The target was a Rap1a immunity protein domain-containing protein from Pseudomonadota.

Target sequence: MRQYILAILLSVLSAMSIAREAPAAAEKRDWIFSGFELIEALEGRSGDGMSGEAGRIVSNARAIAYIAGVADAASGARWCGAGNVLRHELVDRVYTYLRSLASDRLKGSASSLVVEGLAEAFPCRAN

Starting minibinder: YVEKLIKNYEVLIEEFKKRGNKEAEEKAKKTLEELKKNADKDPEAGDKADMKLIELAAILASQ

Co-folded model of the target and the binder:
Amino acid sequence: MRQYILAILLSVLSAMSIAREAPAAAEKRDWIFSGFELIEALEGRSGDGMSGEAGRIVSNARAIAYIAGVADAASGARWCGAGNVLRHELVDRVYTYLRSLASDRLKGSASSLVVEGLAEAFPCRAN
Amino acid sequence: YVEKLIKNYEVLIEEFKKRGNKEAEEKAKKTLEELKKNADKDPEAGDKADMKLIELAAILASQ
């Protein structure tokens, strides 16, 4: 009984390994910025060759500006309460949401993920 | 948040001083002083200073 369970698990692992080594989705990418890239920017690693703390600040500032732009575009439609939420609270909620996502989700559009995080944190309508 | 923001301003002030951008250095110093004065009184003081920090960071990146 245990031998059969182990053999089945090994077969599944082998199949997953083969799939794992193929290029991820061969999906067309029609967005400029991914969830991975936004996390990198928020964490200070996208300073465009500027090093040290100044580079971290520049990187983070770009991410905040990106999130603010997406938030303005989606305000009232996908998330609500803009007049009652501080900008750093928006950014914190989006960052927490992004960090909760599986890596596969982070390959997608940063703007879509930002909207999802805002909608979860600040829904337009309870129920 | 405010504490981290103050530290970020100090980094930018020093960087603008090193690069000789006196105008941006003075803007950063003025905003930092306003933040320190208003942090306890105005719940939006941090966000106002953070918006200016984003502007100053863009100026720095363009140098």
């Amino acid at each position: 009984m245990r031998q059969y369970i182990l053999a089945i698990l090994l077969s599944v692992l082998s199949a997953m390994s083969i799939a794992r080594e193929a290029p991820a989705a061969a999906e067309k990418r029609d967005w400029i910025f991914s969830g991975f890239e936004l996390i990198e920017a928020l964490e200070g690693r996208s300073g465009d060759g500027m090093s040290g703390e100044a580079g971290r600040i520049v990187s983070n500032a770009r991410a905040i500006a990106y999130i603010a732009g997406v938030a303005d575009a989606a305000s009232g439609a996908r998330w609500c309460g803009a007049g009652n939420v501080l900008r750093h609270e928006l950014v914190d909620r989006v960052y927490t949401y992004l960090r909760s996502l599986a890596s596969d989700r982070l390959k997608g559009s940063a703007s879509s993920l930002v909207v999802e995080g805002l909608a979860e944190a600040f829904p337009c309508r309870a129920n | 948040y405010v504490e981290k923001l103050i530290k970020n301003y100090e980094v930018l002030i020093e960087e603008f001083k090193k690069r000789g951008n006196k105008e941006a250095e003075e803007k950063a110093k003025k905003t930092l002083e306003e933040l320190k004065k208003n942090a306890d009184k105005d719940p939006e003081a941090g966000d106002k200073a953070d918006m200016k920090l984003i502007e100053l960071a863009a100026i720095l990146a363009s140098q």

All structures were computed, and every binding outcome was predicted from them rather than measured.

The first candidate was Ala57Leu, in the binder's third helix, where alanine rested against the target's Val58. My read on the prediction was a probable loss in affinity. The variant could not be placed reliably on the target, perhaps because leucine needed more room than this spot offered.

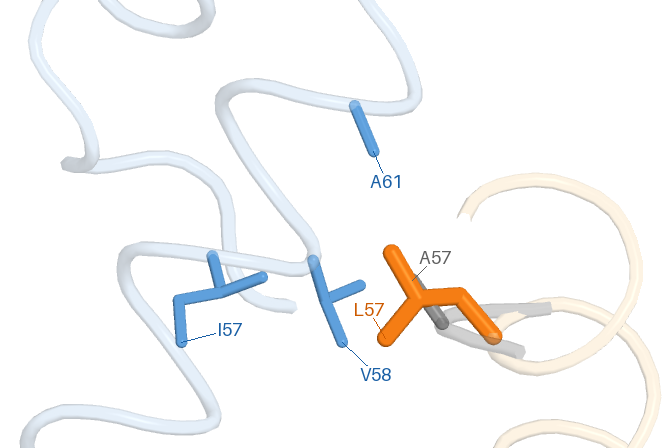
Ala57Leu near the target's Ile57, Val58 and Ala61, with the old side chain gray, the new one orange and target residues blue. Each close-up shows one of several predicted models, with close polar atoms joined by dashes; the text follows the consensus of the predictions, so the two can differ.

Val11Ser and Ala57Tyr came together. Val11, in the binder's first helix, touched the target's Glu53, Ala54 and Ile57, while Ala57 met target Val58. Set against the parent sequence (the best design so far), this variant was a much weaker predicted binder. No dependable binding arrangement emerged. Serine may have given up nonpolar contact, tyrosine may have crowded the interface, or both.

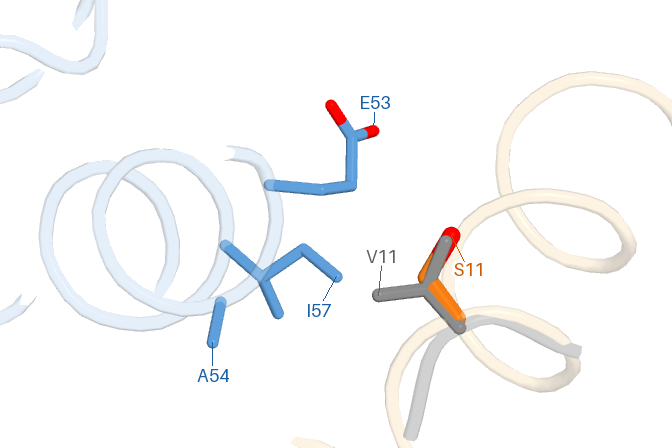
Val11Ser beside the target's Glu53, Ala54 and Ile57.

Glu44Met changed a third-helix residue that only grazed the target's Leu86. In silico, affinity stayed about the same. Methionine did settle against Leu86, but this extra hydrophobic contact apparently added little, and the mutation was not kept.

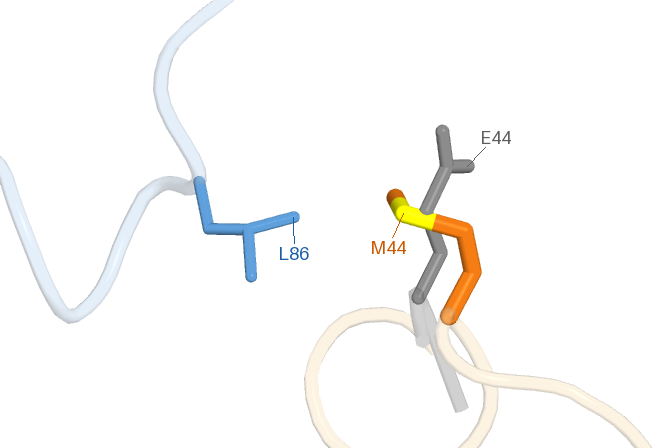
Glu44Met beside the target's Leu86.

Met51Arg replaced a third-helix methionine lying against the target's Arg87. Applied to this binder, it was predicted to be roughly neutral and was left behind. Arginine preserved the contact but brought two positive charges close, and binder Asp47 lost its packing with Arg87. Arginine's long hydrocarbon stem may have stood in for methionine well enough to limit the cost.

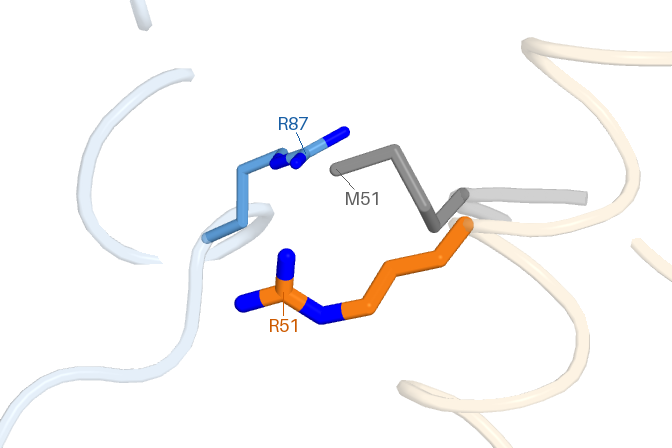
Met51Arg beside the target's Arg87.

Arg19Trp and Ile54Trp were evaluated next. The binder's first-helix Arg19 brushed target Met50, and its third-helix Ile54 sat against target Ala61 and Ile64. The resulting binder was predicted to be looser than the parent sequence, and its placement was uncertain. Tryptophan may have been too bulky at position 54, though neither mutation was tested alone.

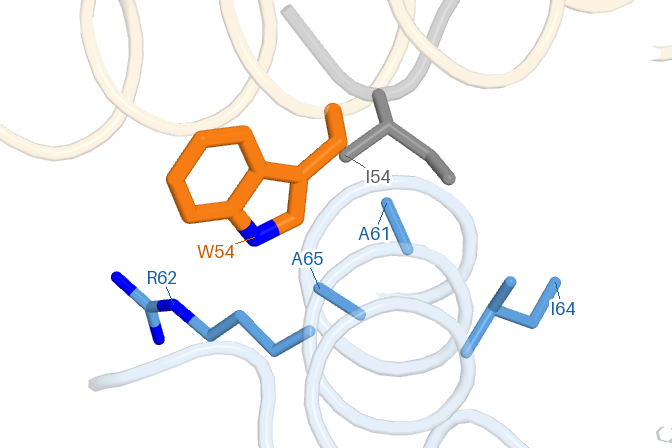
Ile54Trp among the target's Ala61, Arg62, Ile64 and Ala65.

Leu12Glu and Arg19Gly both altered the first helix, where Leu12 contacted target Ile57 and Arg19 skimmed target Met50. I read this prediction as a large loss in affinity. Modelling found no convincing complex. A charge beside hydrophobic Ile57 would be costly to bury, and glycine tends to destabilize helices, so either could have contributed.

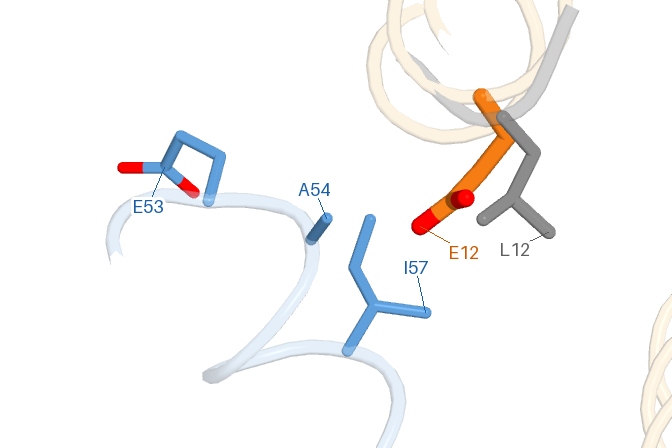
Leu12Glu, laid onto the earlier design's pose, near the target's Glu53, Ala54 and Ile57.

Pro43Asp changed a binder loop residue in marginal contact with target Leu86. Compared with the parent sequence, the variant was an about equivalent predicted binder and was not adopted. Aspartate made equally little contact, suggesting that this position lay too far out to matter much.

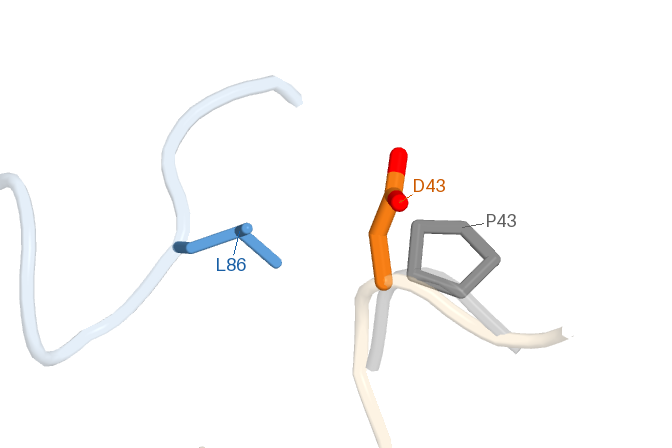
Pro43Asp beside the target's Leu86.

Ala57Phe and Ala61Asp replaced two third-helix alanines, the former against target Val58 and the latter just reaching target Met50, Val58 and Arg62. In silico, the pair lowered affinity. The binder had no well-defined position on the target. Aspartate's role was unclear, but the result echoed the earlier enlargements of binder Ala57, again suggesting limited space.

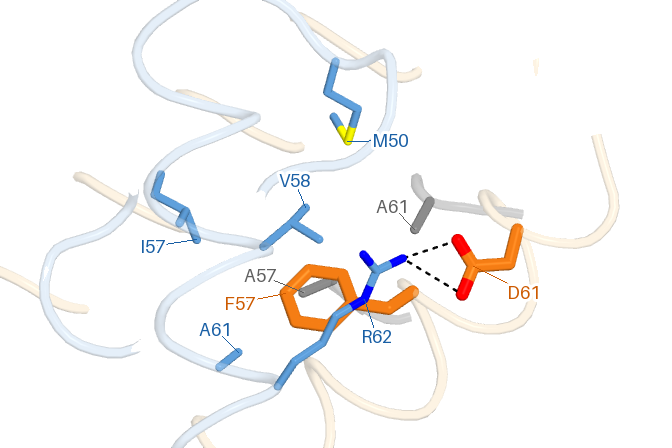
Ala57Phe and Ala61Asp near the target's Met50, Ile57, Val58, Ala61 and Arg62.

Asn8Phe and Met51Asp altered the binder's first-helix contact with target Ile57 and its third-helix contact with target Arg87, respectively. Together they were predicted to be detrimental to binding. No trustworthy complex showed whether aspartate could pair with Arg87. Phenylalanine may have been too large, or aspartate too short to replace methionine's packing.

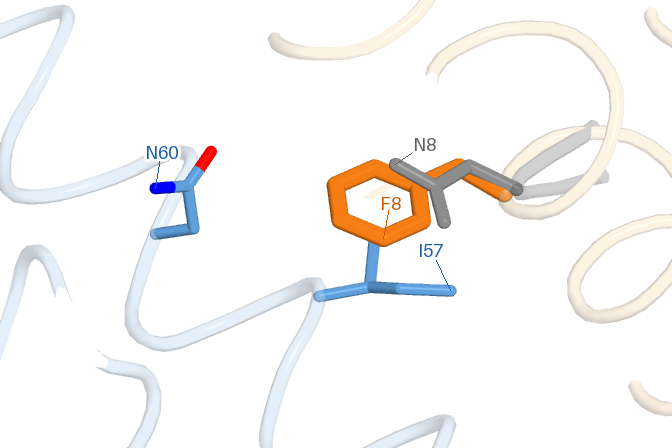
Asn8Phe near the target's Ile57 and Asn60.

Lys4Met and Leu12Met were evaluated together in the first helix. Lys4 had no consistent target contact, while Leu12 leaned on target Ile57. The result was a tighter predicted binder, which became the parent sequence. Met4 still made no lasting contact, Met12 stayed against Ile57, and elsewhere binder Asp50 gained a salt bridge with target Arg87. Flexible methionine may have let the helices seat better, but the credit could not be divided between the mutations.

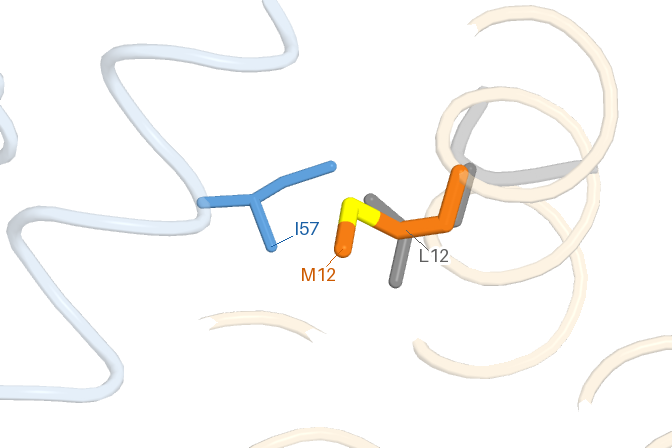
Leu12Met beside the target's Ile57.

Tyr1Ile changed the binder's N-terminal residue, which lay against target His88. My read on the model was a probable drop in affinity. Isoleucine still touched His88, but binder Asp47 lost its packing with target Arg87 and its hydrogen bonds to the backbone of Arg87 and His88. An aromatic ring at position 1 may have helped hold that network together.

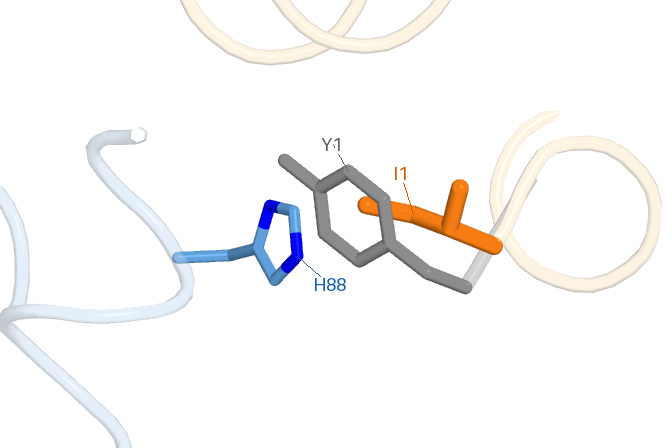
Tyr1Ile beside the target's His88.

Asp47Tyr and Asp50Ile replaced two third-helix acids. Asp47 hydrogen-bonded with target Arg87 and His88, and Asp50 formed the salt bridge with Arg87. Set against the parent sequence, this variant was predicted to bind far more weakly. It found no reliable docking position, probably because neither replacement could reproduce a carboxylate's interactions with this polar patch.

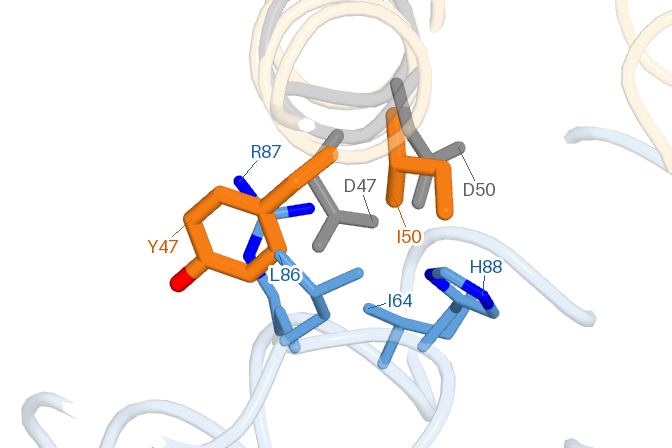
Asp47Tyr and Asp50Ile, laid onto the earlier design's pose, near the target's Ile64, Leu86, Arg87 and His88.

Asp50Glu lengthened the binder's salt-bridge partner for target Arg87 by one methylene group. In silico, it raised affinity greatly and was carried into the parent sequence. Glutamate kept the same bridge, so the contacts alone did not explain the gain. Its longer reach may have allowed the charges to meet with less strain.

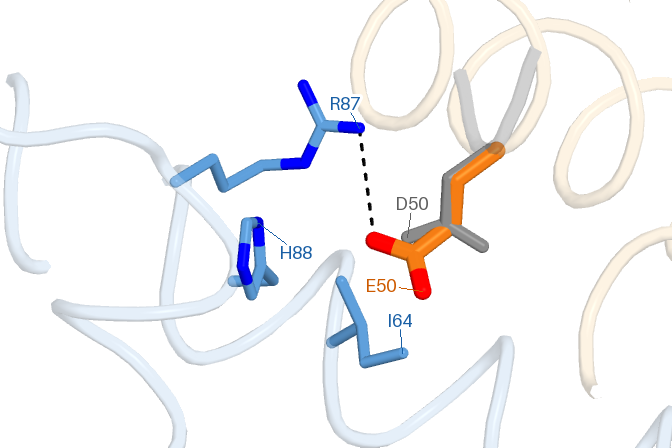
Asp50Glu near the target's Ile64, Arg87 and His88.

Tyr1Phe and Glu50Gln changed the binder's ring against target His88 and its acid paired with target Arg87. Applied together, they were predicted to harm binding. Phenylalanine maintained the His88 contact, while glutamine lay against target Ile64 and made no salt bridge. Since glutamine is close to glutamate in size, the missing charge was the likelier cause.

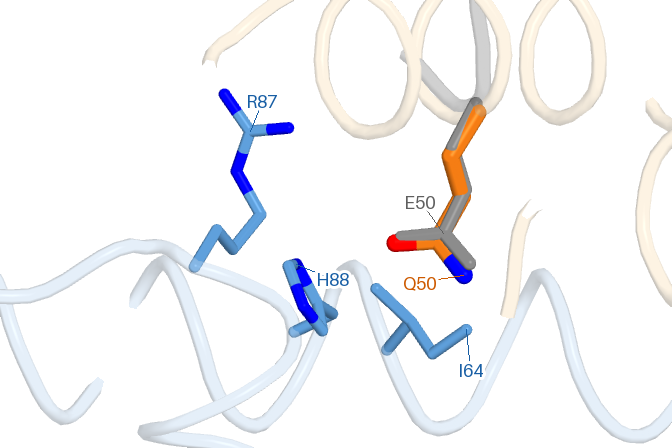
Glu50Gln near the target's Ile64, Arg87 and His88.

Tyr1Phe was then evaluated with Glu55Val. Binder Tyr1 touched target His88, whereas third-helix Glu55 had no persistent partner on the target. This candidate was predicted to bind more tightly and became the parent sequence. Phe1 still met His88, and Val55 made no stable contact, leaving the gain unexplained by the contacts and attributable to neither mutation alone.

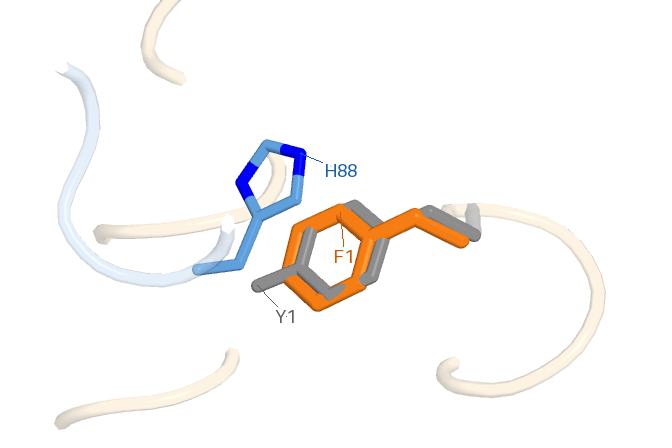
Tyr1Phe beside the target's His88.

Phe1Tyr and Lys52Tyr restored the hydroxyl to the ring against target His88 and replaced a third-helix lysine that lacked regular target contact. I read the prediction as a probable loss in affinity, and the parent sequence stood. Tyr1 contacted His88 and Tyr52 found no steady partner, but binder Asp47 lost a salt bridge it had been making with target Arg87. A small shift near His88 was a plausible cause, although either mutation could have been responsible.

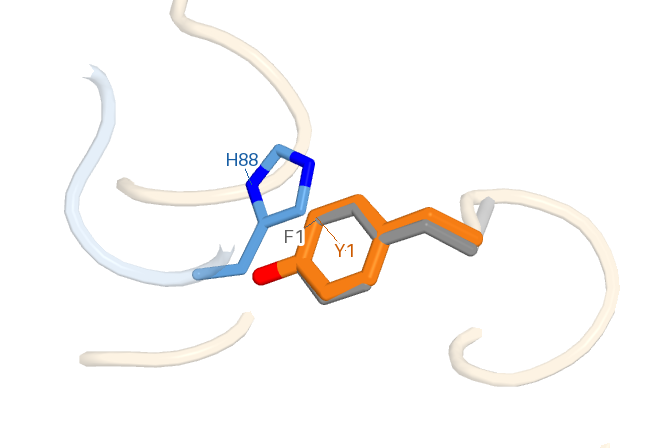
Phe1Tyr beside the target's His88.

The best design overall carried Tyr1Phe, Lys4Met, Leu12Met, Asp50Glu and Glu55Val. It was predicted to bind far better than the starting design, with a confidently modelled interface.

Final sequence: FVEMLIKNYEVMIEEFKKRGNKEAEEKAKKTLEELKKNADKDPEAGDKAEMKLIVLAAILASQ

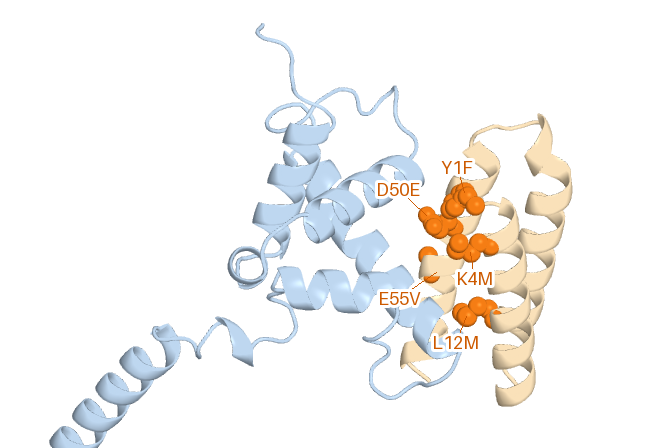
The whole final complex, with the target pale blue, the binder pale orange and side chains that differ from the start as orange spheres.

The predictions favored a binder that met the target's Arg87 and His88 with acids: aspartate at binder position 47 for hydrogen bonds and charge pairing and, most clearly, glutamate at 50 for a salt bridge. Beside these, they favored an aromatic residue at position 1 against His88 and a long side chain at 51 against Arg87.

Across the target's more hydrophobic surface, the favored design used modestly sized side chains. Binder Asn8, Val11, Met12 and Leu53 gathered around target Ile57, and binder Ile54 covered target Ala61 and Ile64. The binder's Glu15, Ala57 and Leu60 met the target's Ala54, Val58 and Met50, respectively.

The predictions argued against enlarging binder Ala57 or replacing the ring at position 1 with isoleucine. Less directly, because the mutations came in pairs, they disfavored removing the acids at 47 and 50, placing large rings at 8 or 54, and introducing serine at 11 or an acid at 12 or 51. The mutations at binder positions 43 and 44, near target Leu86, made little predicted difference.